# Designing a nanobody against a mannitol-specific enzyme IIA

A histidine set among hydrophobic side chains marks this site on the mannitol-specific phosphotransferase enzyme IIA component from Bacillota. The binder is a nanobody, whose three binding loops are called CDR1, CDR2 and CDR3. Every structure and binding outcome here comes from computation, with no measurement behind it.

Target sequence: MSEILKKENIYLNCELEDKEAVIRRIGEIFVKDGYATDQYTRAMLEKEKVFNTAIGSSLAIPHGIESMKDQVLQSGIVVMTFPQGLPWGEQEIVKLVVGIAARGDEHIDILSNIATHCASEEETEKIIRSSRDEIYEFFAGV

Starting nanobody: EVQLVESGGGVVQPGGSLRLSCVASRIDYKLLYIAWYRQTPGNQRDWLATILFSGRTDYADSVKGRFTVSRDNAKNTVYLQMNSLRPEDTALYYCRDLMLEYWGQGTLVTVSS

Modelled complex:
Amino acid sequence: MSEILKKENIYLNCELEDKEAVIRRIGEIFVKDGYATDQYTRAMLEKEKVFNTAIGSSLAIPHGIESMKDQVLQSGIVVMTFPQGLPWGEQEIVKLVVGIAARGDEHIDILSNIATHCASEEETEKIIRSSRDEIYEFFAGV
Amino acid sequence: EVQLVESGGGVVQPGGSLRLSCVASRIDYKLLYIAWYRQTPGNQRDWLATILFSGRTDYADSVKGRFTVSRDNAKNTVYLQMNSLRPEDTALYYCRDLMLEYWGQGTLVTVSS
């Protein structure tokens, strides 16, 4: 059973320029680590076209459109922080990005964990200031 | 698998009000990103309103000022308050989870004398 979050997939203080660059980078990591096929980047980009995945509290959760969920091989996440803020669409600025490749009940569990730890702007700010080990504990072990 | 369940539909006179509710069939599935739609026979489902986990909302121009979407996170429930109802609001109303793209089965609202 693969680990859903690896410590090396927690990227602190990122400076990528826009959400497409972030999504493509996340897709590359998912392929490298065996979480998804090379088609999953398109699945995530298609999801963003239909539904902006910034859900408030300065958090975005890019993931693939459900019609392409067969492109997920094993469940995994990538965490990136952007303390200076990152535009996510026309009206959203995010500071925390959690990319998700997940299937079935694992997807539900990952979303429930995110809801637990990122329910407010204050909680998201706490995460952004946390160490890699603390972030790992927030998201890897529910 | 998760099912969304709408409730609160019914028959109401023009100018009346109804409140619709949306819940998940699994208690452990948090409603992070919910939208309301409506559908008349032979037409596509029309987007009405969206609410984020944070409580931020957005509305279609056709219902702005008359409909209010809200949430109670303690009950894991999303509501659609519909005021000043008109005959053209008669439709089947759906909530949709935008994270996993689940639809509810719909609740019928009929506005007539």

Residues are numbered sequentially along each chain, not by an antibody scheme. All edits are to the nanobody, and each variant is made from and compared with the working design, the best one so far.

## Variant 1

Problem: Nanobody L52, in CDR2, packs against target I55. What does L52->R do?

Solution: The variant is predicted to bind better and becomes the working design. Arginine still rests on I55 and adds a hydrogen bond to the backbone of target A54. Its long stem and polar tip probably suit a spot where hydrophobic surface adjoins exposed backbone.

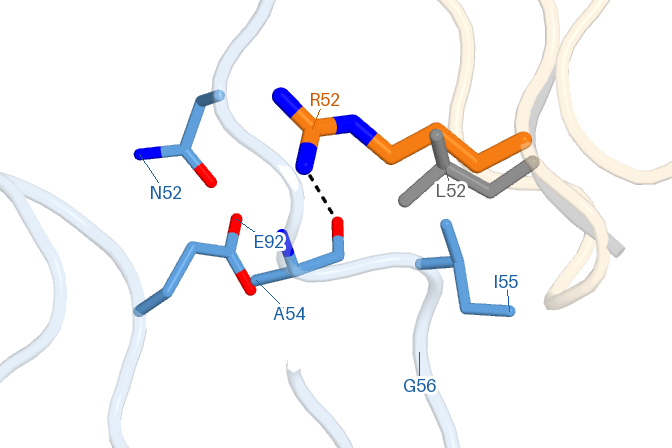
L52->R near target A54, I55 and E92, with the old side chain gray, the new one orange and target residues blue. The close-ups each come from a single predicted structure, whose polar contacts are dashed; the text goes by what most predictions agree on, which may be fewer bonds.

## Variant 2

Problem: In CDR3, L98 lies against target F51 and hydrogen-bonds through its backbone to target K47. How does L98->E fare?

Solution: It scores far below the working design, so leucine stays. Glutamate keeps both contacts, which suggests that the cost lies in pressing a water-loving negative charge against an aromatic ring.

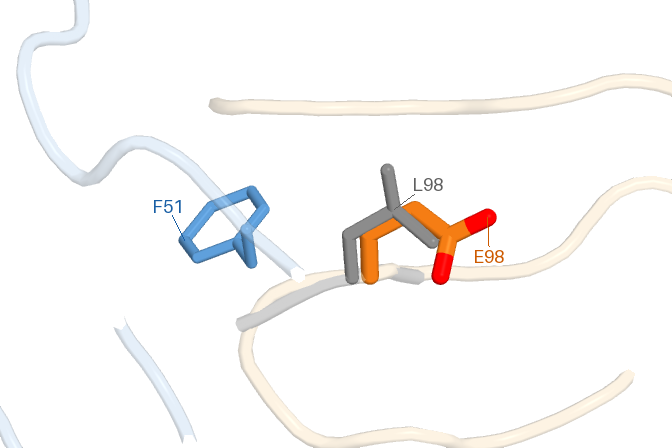
L98->E beside target F51.

## Variant 3

Problem: In CDR2, F53 packs on target A115 and A119, while S54 touches target G56 and forms a backbone hydrogen bond with target I55. What follows from F53->D with S54->D?

Solution: Predicted binding is greatly reduced, and both edits are dropped. The model cannot place this variant reliably, so its contacts are unknown. Replacing a hydrophobic ring and crowding negative charges together are plausible costs, but neither edit is tested alone.

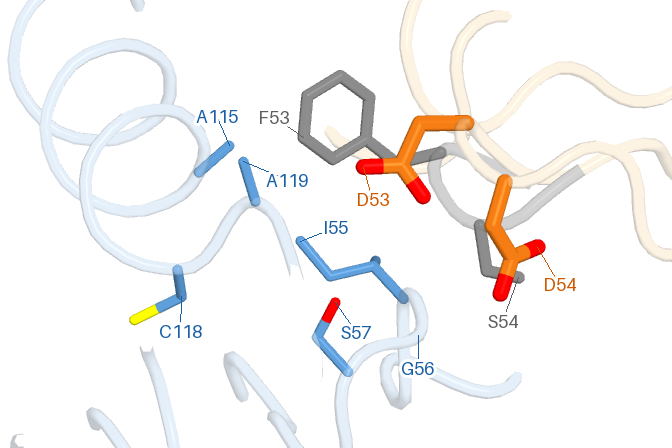
F53->D and S54->D near target I55, G56, A115 and A119.

## Variant 4

Problem: CDR2's R56 hydrogen-bonds to target Q91 and forms a salt bridge with target E92, while L98 contacts target F51 and K47. What happens with R56->P and L98->I together?

Solution: Predicted binding is improved, and both edits join the working design. Proline only grazes E92, isoleucine keeps leucine's contacts, and nanobody S54 gains a hydrogen bond to target S57. Proline may stiffen its loop, or isoleucine may fit F51 better, but the credit cannot be divided.

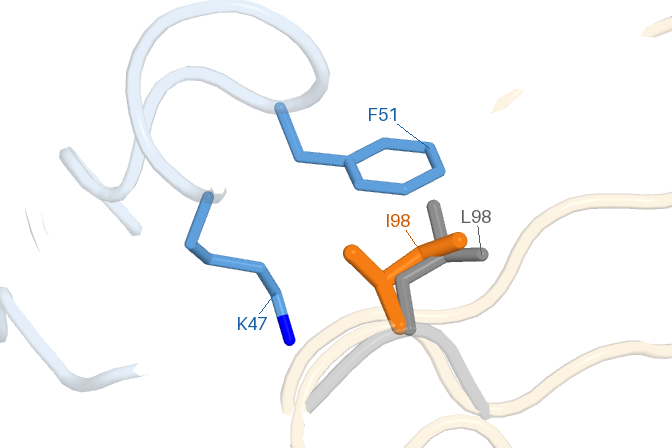
L98->I beside target K47 and F51.

## Variant 5

Problem: Nanobody I98 now covers target F51, with its backbone bonded to target K47. What is the effect of I98->E?

Solution: By the model, this variant is much less likely to bind, and I98 is retained. Glutamate again preserves the local contacts, while CDR1 and CDR2 lose some of theirs. Leucine and isoleucine both outdo it, so F51 appears to want a hydrophobic partner.

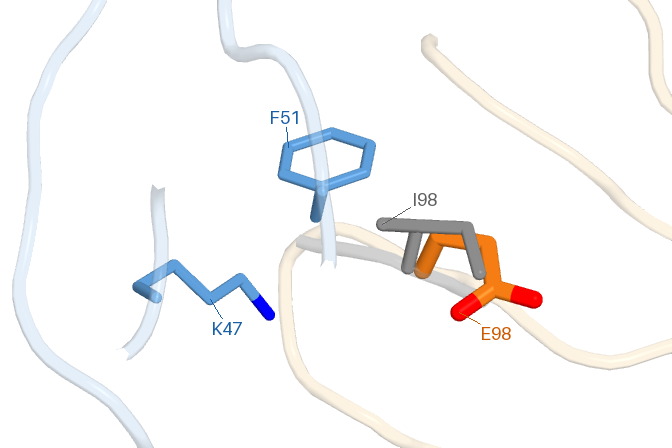
I98->E beside target K47 and F51.

## Variant 6

Problem: In the working design, R52 packs on target I55, hydrogen-bonds to the backbone of target A54 and forms a salt bridge with target E92. How does R52->I compare?

Solution: It is predicted to bind far worse and is discarded. Isoleucine keeps only the packing on I55. As with the original leucine, a purely hydrophobic side chain seems to leave the polar partners here unused.

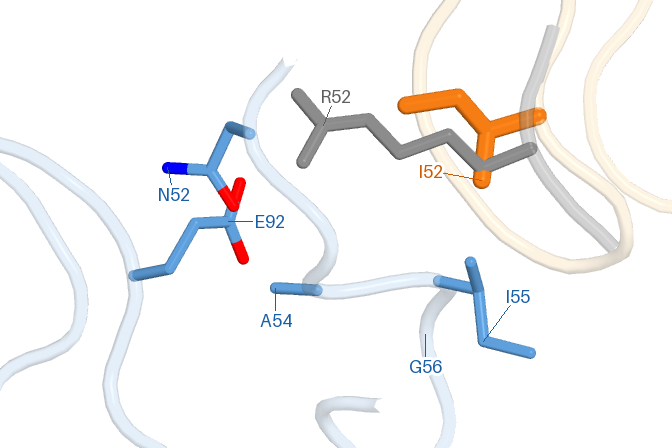
R52->I near target A54, I55 and E92.

## Variant 7

Problem: R52 contacts target A54, I55 and E92, and S54 hydrogen-bonds to target I55 and S57. What comes of R52->W plus S54->G?

Solution: The pair scores far below the working design, which stands. Tryptophan packs on target I55, I61 and A115, while glycine merely brushes target A119. The extra packing probably cannot repay the polar contacts lost at both positions, though either edit could dominate.

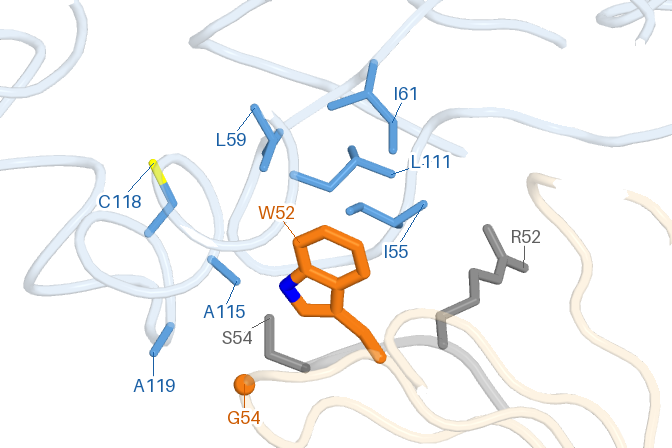
R52->W and S54->G near target I55, I61, A115 and A119.

## Variant 8

Problem: Y33, in CDR1, packs on target N52 and I55 and hydrogen-bonds to that asparagine's backbone. What does Y33->I do?

Solution: Predicted binding is essentially unchanged, and the edit is not kept. Isoleucine touches I55 but gives up the hydrogen bond, so tyrosine's ring and hydroxyl seem dispensable.

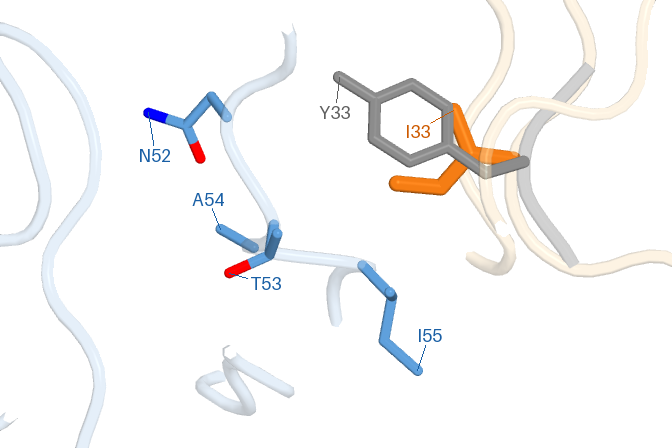
Y33->I near target N52, A54 and I55.

## Variant 9

Problem: CDR1's R26 forms a salt bridge with target D105, and CDR3's L100 packs on target E66, H107 and L111. How do R26->H and L100->Y fare together?

Solution: The variant scores about level with the working design, and neither edit is adopted. Histidine trades the salt bridge for packing on target I108. Tyrosine keeps leucine's partners and also reaches target H63. Both edits may be neutral, or their effects may cancel.

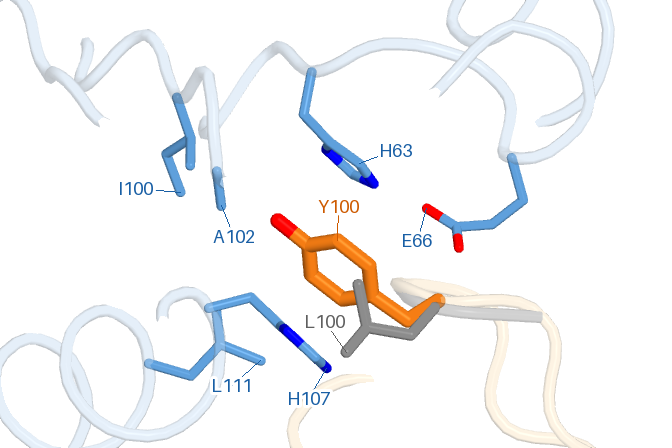
L100->Y near target H63, E66, H107 and L111.

## Variant 10

Problem: D28, in CDR1, makes only glancing contact with target I108 and S112. What does D28->E change?

Solution: The model finds it about as likely to bind, so aspartate remains. Glutamate skims the same residues with the same charge, which probably leaves the target little difference to sense.

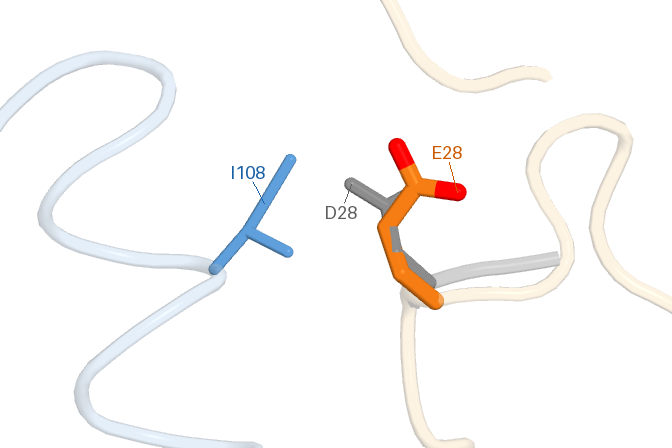
D28->E near target I108.

## Variant 11

Problem: R96, in CDR3, just brushes target F51. What is the result of R96->Y?

Solution: Predicted binding holds roughly steady, and the working design keeps arginine. Tyrosine does pack on F51, but contacts with target S112 and E66 are lost elsewhere, perhaps offsetting any gain.

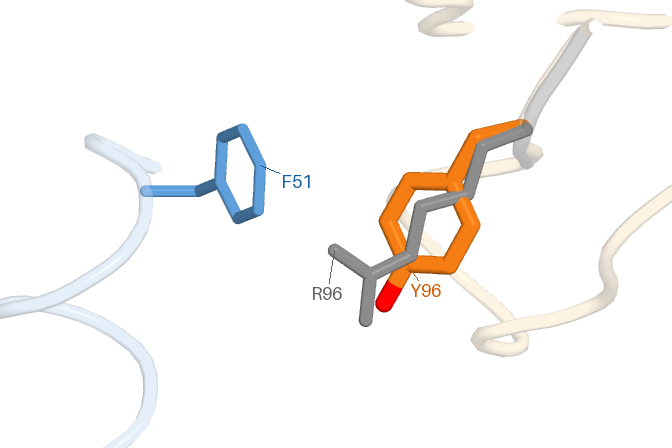
R96->Y beside target F51.

## Variant 12

Problem: CDR1's L32 sits against the helical target residues L111 and A115. How does L32->P fare?

Solution: It is predicted to bind worse and is set aside. Proline loses both contacts and only grazes target I55. Its short ring probably leaves this hydrophobic patch uncovered, and it may also bend the loop.

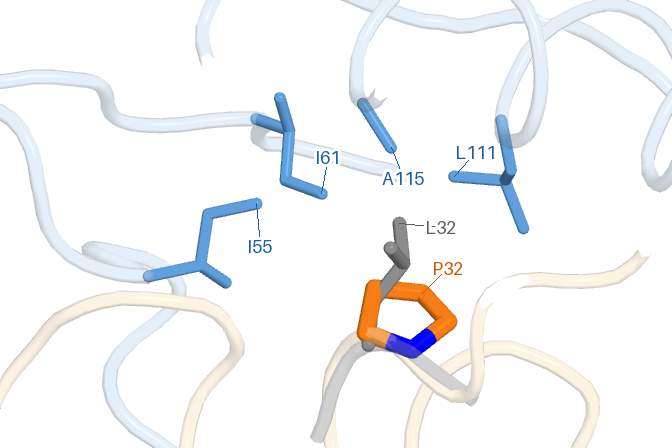
L32->P near target I55, L111 and A115.

## Variant 13

Problem: With L32 still packed on target L111 and A115, what does L32->F do?

Solution: This variant scores below the working design, so leucine stays. Phenylalanine keeps both partners and adds target I55 and I114, but contacts with target S112 and E66 disappear elsewhere. Taken with the proline result, this suggests that leucine's size and shape matter more than the extent of contact.

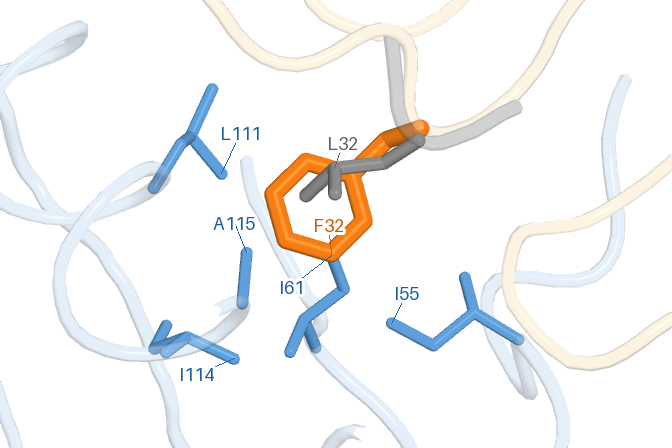
L32->F near target I55, L111, I114 and A115.

## Variant 14

Problem: In CDR1, R26 pairs with target D105, and K30 packs on target S112 and A115. What follows from R26->L with K30->R?

Solution: Predicted binding is about the same, and neither edit is carried forward. Leucine hardly reaches target I108, while arginine takes over lysine's packing. The D105 salt bridge has again gone without net cost, so it probably contributes little, although both tests include a second edit.

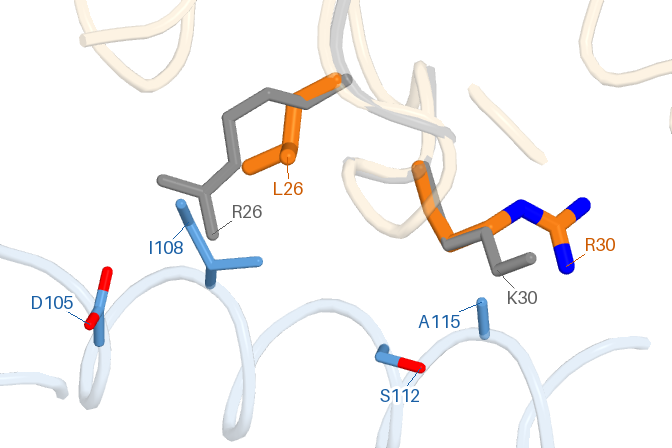
R26->L and K30->R near target D105, I108, S112 and A115.

## Variant 15

Problem: Nanobody S54 hydrogen-bonds to target S57 and, backbone to backbone, to target I55. What is the effect of S54->N?

Solution: It scores much like the working design, which keeps serine. Asparagine still bonds to I55 and S57, touches target G56, and exchanges a bond to the S57 backbone for one to the backbone of target A119. Either small, neutral, polar side chain seems to serve.

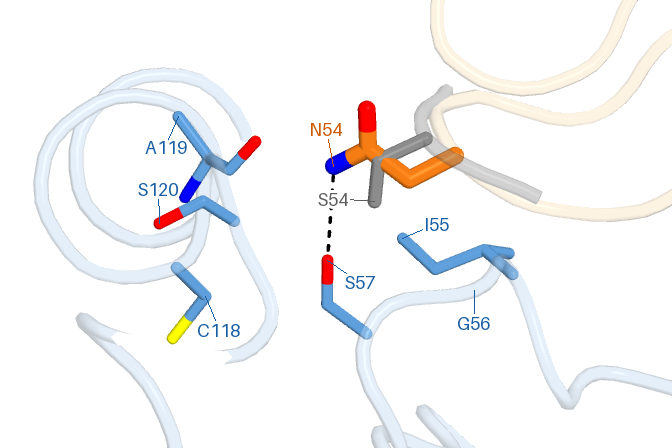
S54->N near target I55, G56, S57 and A119.

## Variant 16

Problem: Y29, in CDR1, packs on target I108 and L111. What does Y29->F do?

Solution: The variant is far less likely to bind, by the model, and tyrosine is retained. Phenylalanine keeps I108 but loses L111, and contacts with target A115 and E66 vanish elsewhere. The missing hydroxyl had no modelled hydrogen bond to the target, so the contacts do not explain so large a drop.

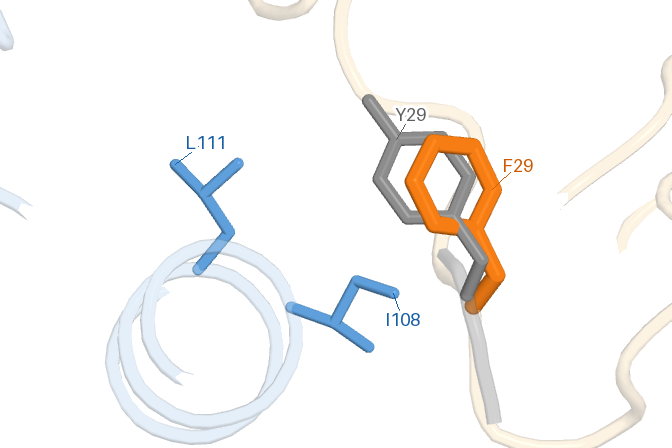
Y29->F near target I108 and L111.

## Variant 17

Problem: Nanobody Y33 lies against target N52 and I55 and hydrogen-bonds to the N52 backbone. How does Y33->K compare?

Solution: Predicted binding is improved, and lysine enters the working design. It gives up tyrosine's packing but hydrogen-bonds to the backbones of target N52 and A54, while nanobody R52 releases A54 and packs on target E92. A charged amine probably suits these backbone oxygens better than either tyrosine's hydroxyl or isoleucine's hydrocarbon.

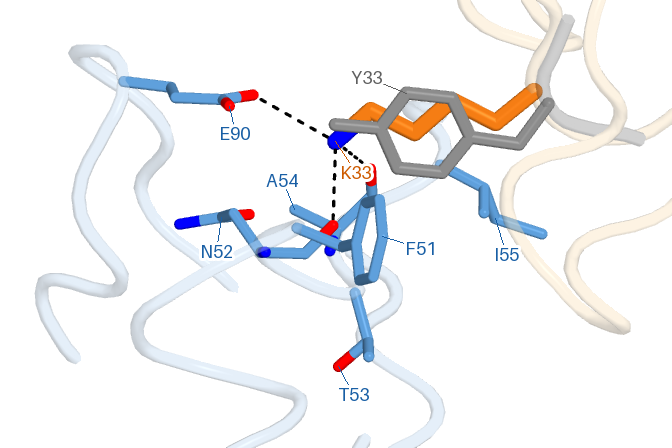
Y33->K near target N52, A54, I55 and E90.

## The final design

Variant 17 is the best overall, carrying Y33->K, L52->R, R56->P and L98->I. It is predicted to bind far better than the starting nanobody, and its interface is modelled with confidence.

Final nanobody: EVQLVESGGGVVQPGGSLRLSCVASRIDYKLLKIAWYRQTPGNQRDWLATIRFSGPTDYADSVKGRFTVSRDNAKNTVYLQMNSLRPEDTALYYCRDIMLEYWGQGTLVTVSS

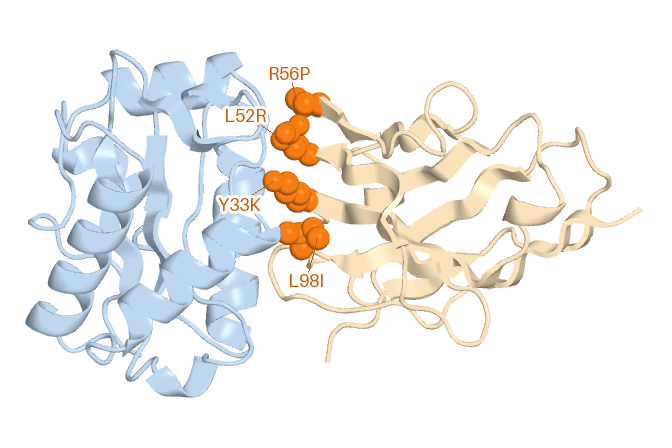
The final complex, with the target pale blue, the nanobody pale orange and side chains that differ from the start shown as orange spheres.

## What this target wants from a binder

The predictions favor long, positively charged side chains facing the target loop from N52 to I55. Nanobody K33 bonds to its backbone, and R52 lies on I55 while pairing with target E92. Serine or asparagine suits nanobody position 54, and proline at 56 is favored as a pair with isoleucine at 98.

Hydrophobic surfaces call for well-fitted partners in these models: an aliphatic residue at nanobody position 98 for target F51, leucine at 32 for target L111 and A115, and tyrosine at 29 for target I108. Nanobody F53 covers target A115 and A119 but is never edited alone. Nanobody M99 on target H63 and E101 paired with target K47 also hold the modelled interface, though neither is varied. Nanobody positions 26, 28, 30, 96 and 100 appear to tolerate the edits tried.

The predictions disfavor glutamate at 98, isoleucine at 52, proline or phenylalanine at 32, and phenylalanine at 29, along with the pairs F53->D with S54->D and R52->W with S54->G. Extra packing alone does not reliably improve predicted binding.